# An antibody Fv on a HicB family protein: substitutions across the modelled interface

## The starting design and how it sits

The starting design is an antibody Fv, a paired heavy and light variable domain, modelled against a bacterial HicB family protein; the sequence used may be a single domain of it. Proteins of this family are best known as the antitoxin halves of HicA–HicB toxin–antitoxin pairs.

Target sequence: MSFTAVYEPAAEGGFTCWVEEIPAAISEGDTIEEAESNLMNALKLVLECQRELSDQTRSPASLKRSLELAAA

Starting Fv: VH: DVQLVESGGGLVQPGGSRKLSCAASGFTFRTSFMHWVRQAPEKGLEWVAYIRNGTDTEYYADTVKGRFTISRDNPKNTLFLQMTSLRSEDTAMYYCARMNLFVVAFKRSREVWGAGTTVTVSS VL: DIQLTQSPASLAVSLGQRVTISCRASESVTLLDYNFLQWYQQKPGQPPKLLIYAASNLASGVPARFSGSGSGTDFSLNIHPVEEDDIAMYFCQQDLLFSITFGGGTKLEIK

This is the structural model for those sequences.
Amino acid sequence: MSFTAVYEPAAEGGFTCWVEEIPAAISEGDTIEEAESNLMNALKLVLECQRELSDQTRSPASLKRSLELAAA
Amino acid sequence: DVQLVESGGGLVQPGGSRKLSCAASGFTFRTSFMHWVRQAPEKGLEWVAYIRNGTDTEYYADTVKGRFTISRDNPKNTLFLQMTSLRSEDTAMYYCARMNLFVVAFKRSREVWGAGTTVTVSS
Amino acid sequence: DIQLTQSPASLAVSLGQRVTISCRASESVTLLDYNFLQWYQQKPGQPPKLLIYAASNLASGVPARFSGSGSGTDFSLNIHPVEEDDIAMYFCQQDLLFSITFGGGTKLEIK
Repeated sequence: MSFTAVYEPAAEGGFTCWVEEIPAAISEGDTIEEAESNLMNALKLVLECQRELSDQTRSPASLKRSLELAAA
Repeated sequence: DVQLVESGGGLVQPGGSRKLSCAASGFTFRTSFMHWVRQAPEKGLEWVAYIRNGTDTEYYADTVKGRFTISRDNPKNTLFLQMTSLRSEDTAMYYCARMNLFVVAFKRSREVWGAGTTVTVSS
Repeated sequence: DIQLTQSPASLAVSLGQRVTISCRASESVTLLDYNFLQWYQQKPGQPPKLLIYAASNLASGVPARFSGSGSGTDFSLNIHPVEEDDIAMYFCQQDLLFSITFGGGTKLEIK
């Protein structure tokens, strides 16, 4: 499974970008290549922040199990 | 160029309501995380609320939850803060800001703040 | 919510001296080696301006006499040499876990 990156020219120059499936992951760059590299890092951080938030709010009675998505 | 202009401040009585506006120009508004941050006289900064890009998901500080509503009108490049049940503790300069979260290794040169609008809650 | 405690609350120094402002978080603001800690400058009558992001990176246009350091719960902003233009309030800010808090601020004055 993959994510979809969207790039949009910014009025002040360069690009704004975000992950359509995970809108909290947003970044920017002077070129598409720079914006993509920054977006990959932002996506990693957003996902880890989501895991940490879940760990903090989860009921003590809950169970965790890993899910592995097959390659599309 | 890039600019944020707040309006709608003024004097209001406790228990009253007020709606602030923030006009944006010079950047792509609809894809930006937009914030309200306030500062009471002679005090520090307090984050109030933000609204995410694309989904208009809203987040609030506990001190304003249930009383304030952040919203945006993307075609008009305008951010709003609807305030109700105002208290004296809400007296502050209210800043509009563009501020993305979870940004790694990019220059943050695109963070923008307005000059603010003052709300005074007094009987 | 993560509380940020700044010290000192205020200070006055002579031009050219070194200033160190500390910010302590009630819990770690470091995740995957990224520090979710920023420093802002607010000059009298102006909105805040970003100085430092991710603990140690200078924002665009910020002079090299500003620097930031720290990780986990303990962070510092350093100014050396202090110039008259540095008269301002300084705030730390964290944005871990989709919430935002600011420190109480530090007022810098020149003797």

Residues are numbered sequentially along each chain, not by an antibody scheme. The heavy chain covers the target's strands and the loops beside them. In H1, heavy R30 forms a salt bridge with target E8, T31 rests on W18, and F33 sits against A24 and I26. H3 reaches E12 and E28 through R98 and R110, while its F102 meets V46 and C49 on a helix. The light chain lies along that helix, from K44 to L53, using L31, L32, Y34 and F36 of L1 and L97 and F98 of L3.

Every structure and every effect described here is computed, judged where the predicted partners meet, and none has been measured. The baseline is the best design so far, at first the starting design.

## The acidic strands and the helix face

The first design combines three substitutions: heavy N53->M in H2, heavy R110->K in H3 and light F98->S in L3. In the baseline, N53 has only slight contact with P23 and I26. R110 lies against E12 and E28, forms salt bridges with both, and hydrogen-bonds through its side chain to the backbone of G13 and F15. F98 rests on C49, Q50 and L53. Predicted binding is reduced, and the baseline stands. M53 now meets W18, and heavy K107 gains a salt bridge with D30, but neither K110 nor S98 keeps a lasting contact. The loss probably reflects the missing arginine contacts, the missing aromatic surface, or both; this design cannot separate them.

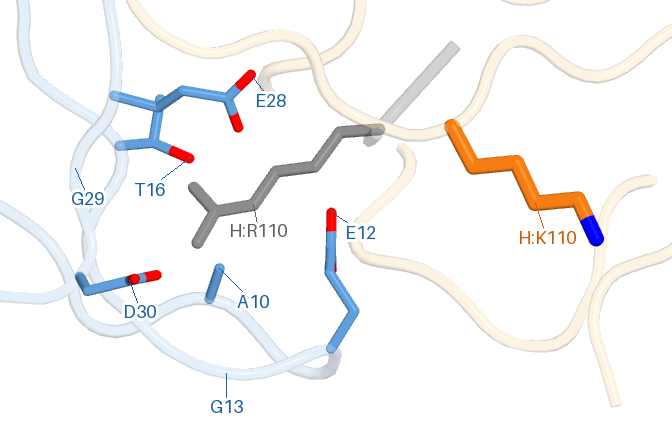
Close-up of heavy R110->K, with the old side chain in gray, the new one in orange, and target residues including E12, G13 and E28 in blue. Only one of the repeated predictions is pictured each time, with dashes for its possible hydrogen bonds; some don't hold up in repeat predictions, and the text doesn't count them.

The next design carries one substitution, light F98->L, at the same L3 position over C49, Q50 and L53. It is a poorer predicted binder than the baseline, which is kept. L98 retains only a slight touch on L53. Leucine is apolar too, so the likely difference is the broad aromatic ring it lacks.

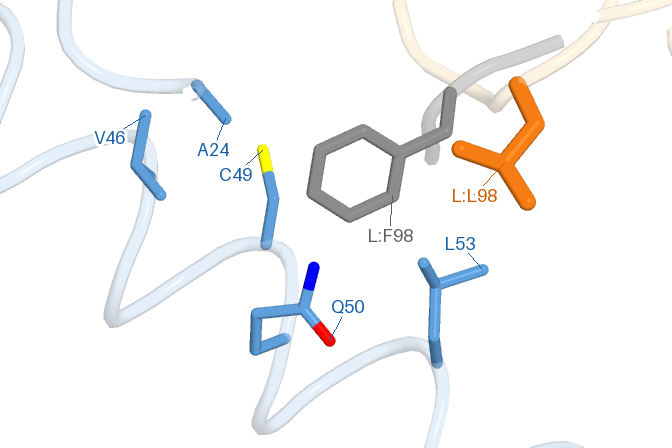
Close-up of light F98->L beside target residues C49, Q50 and L53.

Three substitutions follow together: heavy R52->L in H2, heavy L101->I in H3 and light L31->A in L1. R52 sits on A24, L101 has no lasting contact, and L31 rests on E48 and C49. Computed binding goes down, and none of the three is carried forward. L52 still meets A24 and I101 still touches nothing consistently, whereas A31 shrinks to a slight contact with L45. Alanine's small side chain plausibly contributes to the loss, though the grouping leaves this unproven.

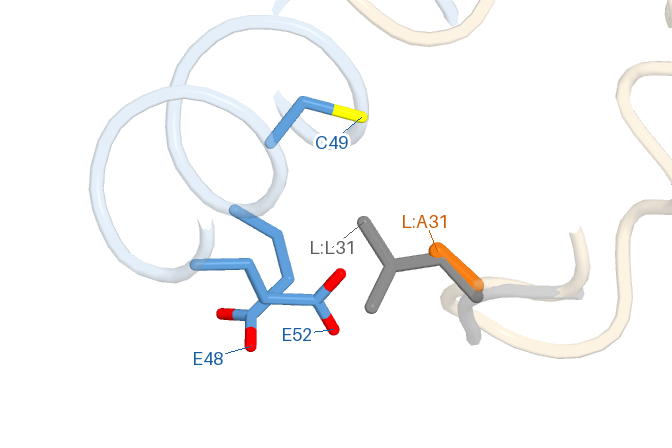
Close-up of light L31->A beside target residues E48, C49 and E52.

## The heavy-chain loops over W18, A24 and E28

Heavy T31->I, in H1, is the only substitution in the next design. T31 rests on W18. Predicted affinity is essentially unchanged, so the baseline stays as it was. I31 covers both T16 and W18, heavy V2 moves against E12, N53 hydrogen-bonds through its side chain to the backbone of P23, and N100 hydrogen-bonds to E28. Meanwhile R110 loses its salt bridge and packing with E12. The extra apolar contact may simply be offset by that lost charge pairing.

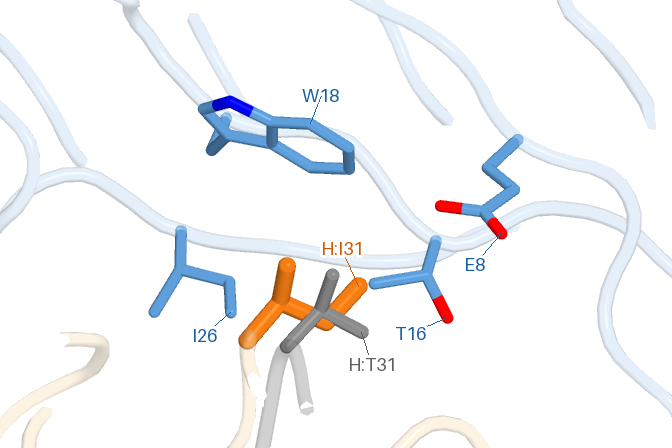
Close-up of heavy T31->I beside target residues T16 and W18.

T31->I returns in the next design, now with heavy R52->W in H2 and light Y34->H in L1. In the baseline, T31 lies on W18, R52 on A24 and Y34 on L45. This is a better predicted binder, and all three substitutions enter the new baseline. I31 again spans T16 and W18, W52 stays on A24, and H34 stays on L45. V2 gains contact with E12, while R110 gives up its salt bridge there. T31->I alone changes nothing measurable in the predictions, so the gain probably needs a partner; tryptophan's large apolar surface over A24 is a candidate, not yet isolated from Y34->H.

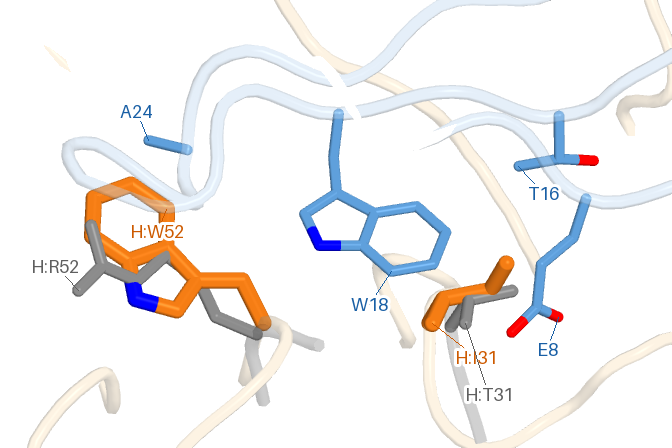
Close-up of heavy T31->I and R52->W beside target residues T16, W18 and A24.

Next come heavy F27->Y in H1 and heavy R110->I in H3. F27 has no lasting target contact. R110 lies against E12 and E28, keeps a salt bridge with E28, and hydrogen-bonds through its side chain to the backbone of G13. The pair is expected to reduce affinity severely, and the baseline is retained. The model no longer places this variant reliably against the target, so new contacts cannot be read. Isoleucine carries no charge to pair with E28, a likely part of the problem, although F27->Y is not ruled out.

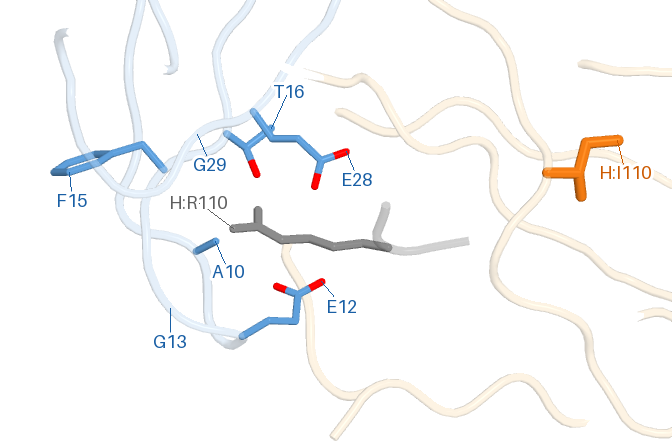
Close-up of heavy R110->I, laid onto the earlier design's pose, beside target residues E12, G13 and E28.

## L3, H1 and the arm of H3

Light L96->Y is a lone substitution in L3, where L96 only grazes C49. Predicted binding is improved, and Y96 joins the baseline. The new side chain makes an equally slight contact, now with E52. That small shift does not explain the gain.

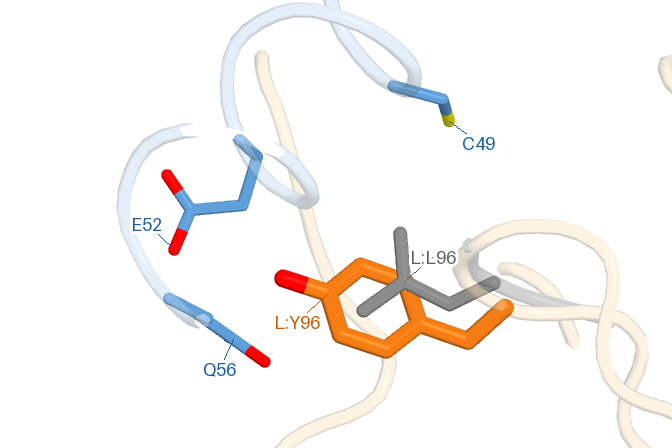
Close-up of light L96->Y beside target residues C49 and E52.

Heavy S32->H in H1 and heavy R98->L in H3 are then paired. S32 has no lasting contact, and R98 touches T16 and E28 only lightly. Predicted affinity increases, and both substitutions are carried forward. H32 makes light contact with T16 and I26, while L98 makes none that lasts. Elsewhere in H3, A105 settles on N38, K107 forms a salt bridge with D30, and the backbone of R108 hydrogen-bonds to E28. In exchange, V2 leaves E12, R30 loses its salt bridge with E8, and R110 its bond to the G13 backbone. The new pairing of opposite charges at K107 and D30 may help, but the two substitutions cannot be credited separately.

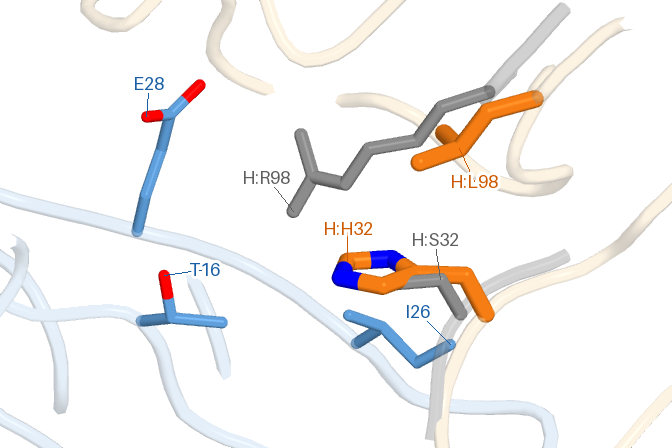
Close-up of heavy S32->H and R98->L beside target residues T16, I26 and E28.

The next design joins heavy K107->S in H3 with light Y96->Q in L3. K107 makes salt bridges with D30 and E34, lies along E34, and hydrogen-bonds to E28 through its backbone; Y96 only brushes E52. Computed binding goes down sharply, and the baseline holds. S107 rests on G29 instead, and Q96 has no lasting contact. Light F98 gains C49, but A105 leaves N38 and R108 loses its contacts with E28. Serine cannot replace lysine's charge beside two acidic residues, a probable factor, though Y96->Q may share the blame.

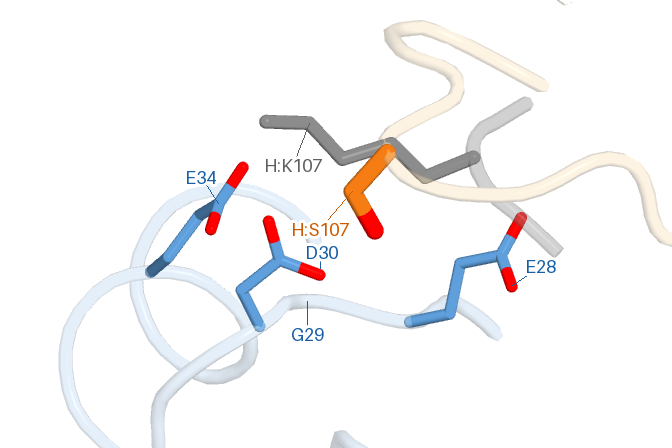
Close-up of heavy K107->S beside target residues E28, D30 and E34.

## The H3 loop and the light-chain edge

Heavy F106->H changes one H3 residue that touches E28 only slightly. Predicted binding is unchanged, and the baseline keeps F106. H106 makes the same marginal contact, which suggests that this side chain contributes little.

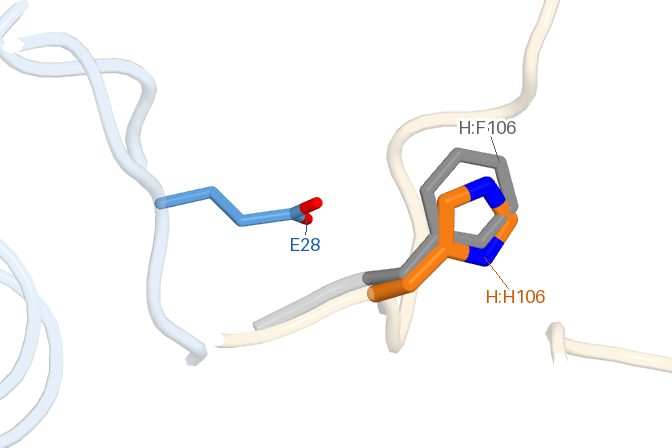
Close-up of heavy F106->H beside target residue E28.

Heavy L101->W in H3 comes with light L31->F in L1 and light F98->L in L3. L101 makes light contact with A24, L31 rests on E48 and C49, and F98 lies on Q50. Together they make a much poorer predicted binder, and the baseline remains. W101 still only skims A24, F31 extends to E52, and L98 moves to L53. Heavy N100 leaves I26, and V104 and A105 both leave N38. The bulk of tryptophan may disturb H3, but the grouping leaves that open.

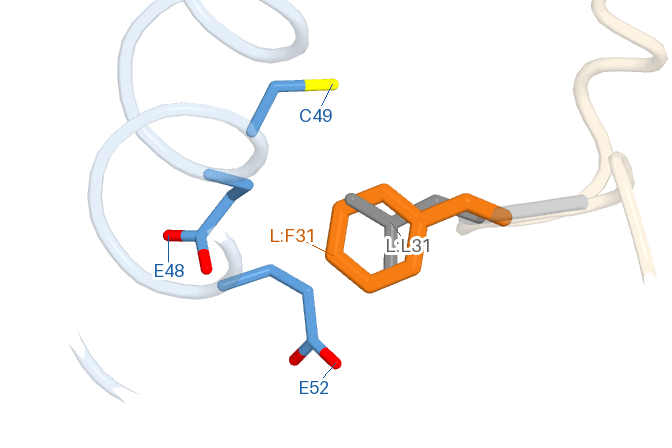
Close-up of light L31->F beside target residues E48, C49 and E52.

Heavy R108->W and light F98->N form the next pair. R108 lies against E12 and E28, forms a salt bridge with D30, and hydrogen-bonds through its side chain to the backbone of G13 and through its own backbone to E28. F98 rests on Q50. Predicted affinity decreases markedly, so neither substitution is kept. W108 stays against E12 and hydrogen-bonds to E28, while N98 merely grazes L53. Light L31 gains E52 and F36 gains L45. Asparagine's small polar side chain is probably a poor stand-in for phenylalanine; the share due to R108->W is unresolved.

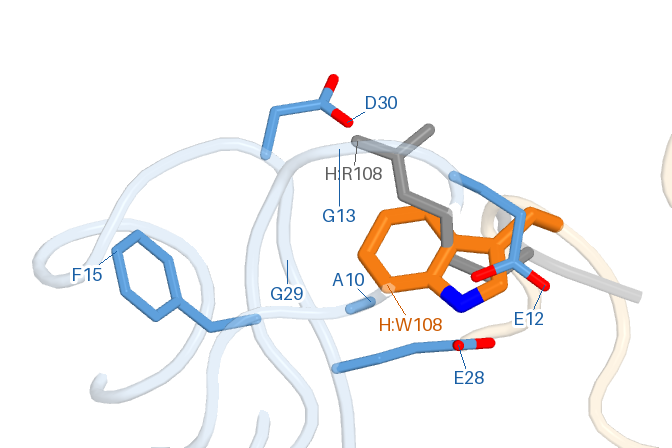
Close-up of heavy R108->W beside target residues E12, G13, E28 and D30.

Three aromatic substitutions come next: heavy H32->F in H1, light L32->F in L1 and light F98->Y in L3. H32 lightly touches T16 and I26, L32 rests on L45 and E48, and F98 on Q50. The combination is expected to reduce affinity strongly, and the baseline stands. Heavy F32 sits more firmly on T16 and I26, light F32 keeps only E48, and Y98 hydrogen-bonds to Q50 and meets L53. R110 gains a salt bridge with E28, L31 gains E52 and F36 gains L45, while N100 leaves I26. These mostly favorable contacts do not explain so large a loss.

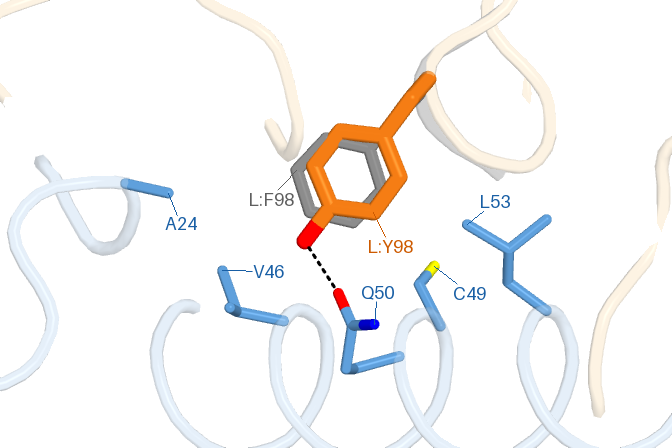
Close-up of light F98->Y beside target residues Q50 and L53.

## The E12–E28 surface, L45 and A24

Heavy R110->Y stands alone in the next design. In the current baseline, R110 forms a salt bridge with E12 and hydrogen-bonds to T16. Predicted binding is greatly reduced, and R110 stays. Y110 makes no lasting contact. I31 and H32 shift onto I26 and light F98 onto C49, but F33 and N100 leave I26 and V104 leaves N38. Tyrosine is neutral, so it cannot replace the charge pairing with E12.

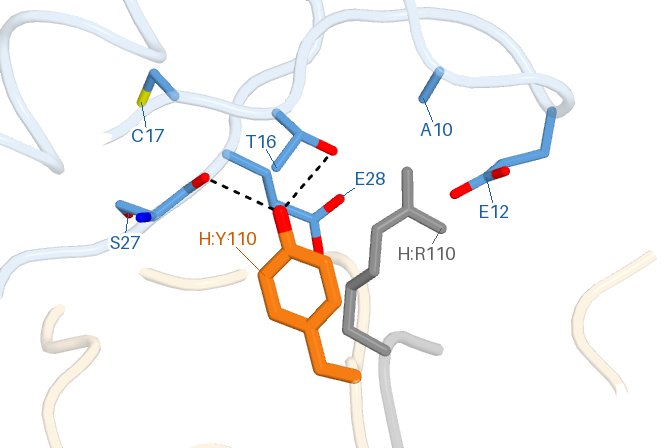
Close-up of heavy R110->Y beside target residues E12, T16 and E28.

Two positions away, heavy R108->Q replaces the arginine that meets E12, E28, D30 and the G13 backbone. Computed binding holds level, and the baseline is not altered. Q108 still lies against E12 and keeps its own backbone hydrogen bond to E28, but loses the salt bridge with D30; K107 gains contact with E28. The surviving contacts may be enough to make the charge at 108 dispensable.

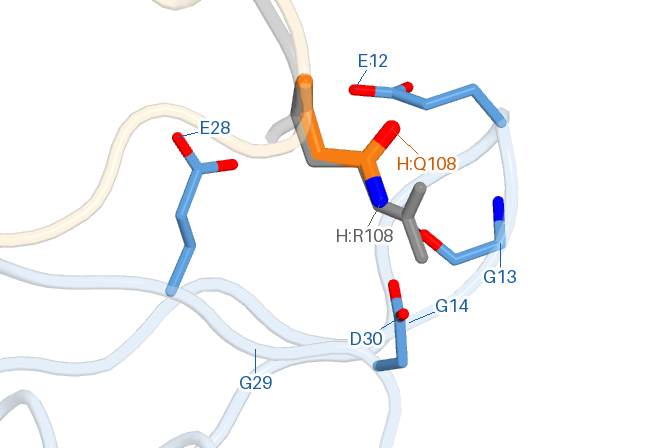
Close-up of heavy R108->Q beside target residues E12, G13, E28 and D30.

Light H34->Y restores the starting L1 residue at a position resting on L45. It makes no real difference to predicted affinity, and H34 remains in the baseline. Y34 also sits on L45, and L31 gains E52. Both side chains are aromatic, which may be why they are interchangeable here.

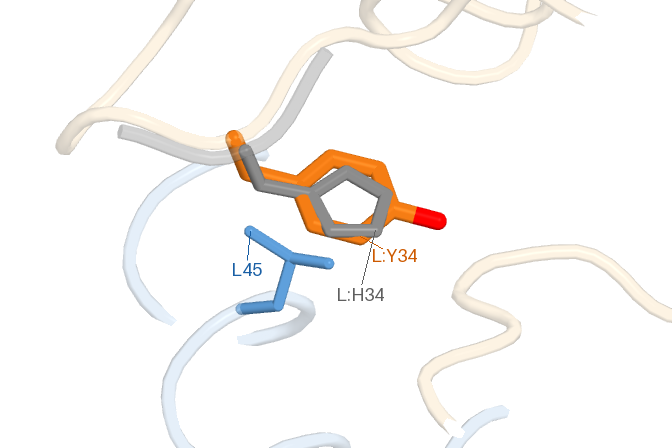
Close-up of light H34->Y beside target residue L45.

Heavy W52->R in H2 is combined with the same light H34->Y. W52 lies on A24 and H34 on L45. This is a poorer predicted binder, and the baseline is kept. R52 and Y34 meet the same residues as before, N53 hydrogen-bonds through its side chain to the P23 backbone, and F98 gains C49. V104, however, leaves N38 and N41, and A105 leaves N38. Since H34->Y alone is neutral, the loss follows W52->R, at least with Y34 present; the charged chain probably suits A24 less well than an aromatic surface.

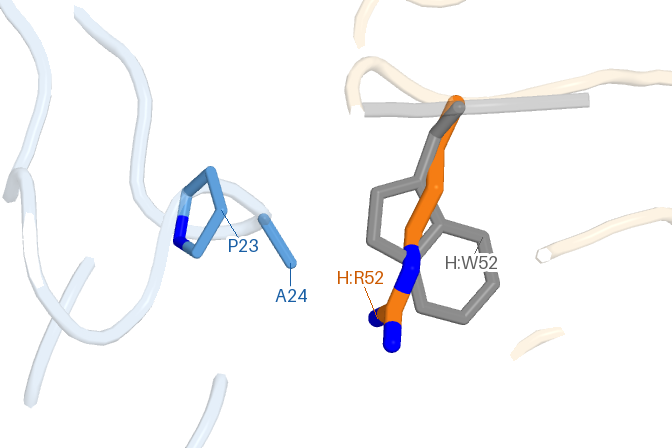
Close-up of heavy W52->R beside target residues P23 and A24.

## The assembled complex

The best design overall is the one that gained heavy H32 and L98, on top of heavy I31 and W52 and light H34 and Y96. It is predicted to bind far better than the starting design, through a confidently modelled interface.

Best design: VH: DVQLVESGGGLVQPGGSRKLSCAASGFTFRIHFMHWVRQAPEKGLEWVAYIWNGTDTEYYADTVKGRFTISRDNPKNTLFLQMTSLRSEDTAMYYCALMNLFVVAFKRSREVWGAGTTVTVSS VL: DIQLTQSPASLAVSLGQRVTISCRASESVTLLDHNFLQWYQQKPGQPPKLLIYAASNLASGVPARFSGSGSGTDFSLNIHPVEEDDIAMYFCQQDYLFSITFGGGTKLEIK

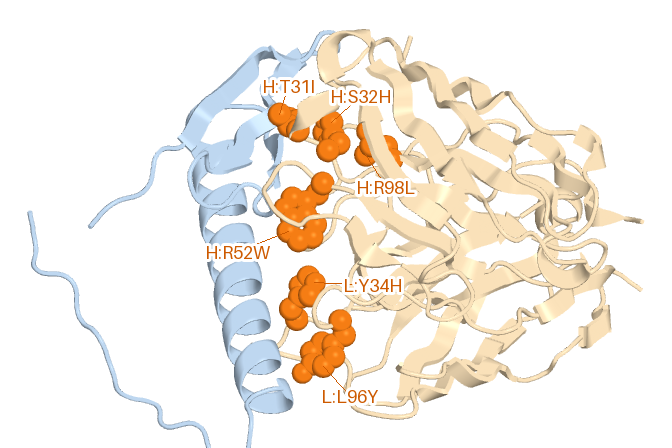
The whole final complex, with the target in pale blue, the binder in pale orange, and the side chains that differ from the start as orange spheres.

## What this target wants from a binder

The predictions favor a charged H3 over the target's acidic strands and an apolar light chain along its helix. The clearest need is arginine at heavy 110, facing E12 and E28: tyrosine alone is far worse, and lysine and isoleucine fail in combinations. Lysine at heavy 107 suits D30 and E34, although its only replacement was tested alongside another change. Heavy 108 is more forgiving, since glutamine does as well as arginine.

Over A24, the predictions favor tryptophan at heavy 52 to arginine. At heavy 31, beside W18, threonine and isoleucine perform alike when exchanged alone. Histidine at heavy 32 and leucine at heavy 98 help as a pair, with no separate credit.

On the helix, phenylalanine at light 98 is best kept near C49, Q50 and L53: leucine alone is worse, and serine, asparagine and tyrosine appear only in losing combinations. Leucine at light 31 and 32 is also the safer choice, though no replacement there was tested alone. Light 34 accepts tyrosine or histidine against L45, and tyrosine at light 96 helps for reasons the contacts do not show. Above all, the predictions advise against giving up the charge at heavy 110 or the aromatic ring at light 98.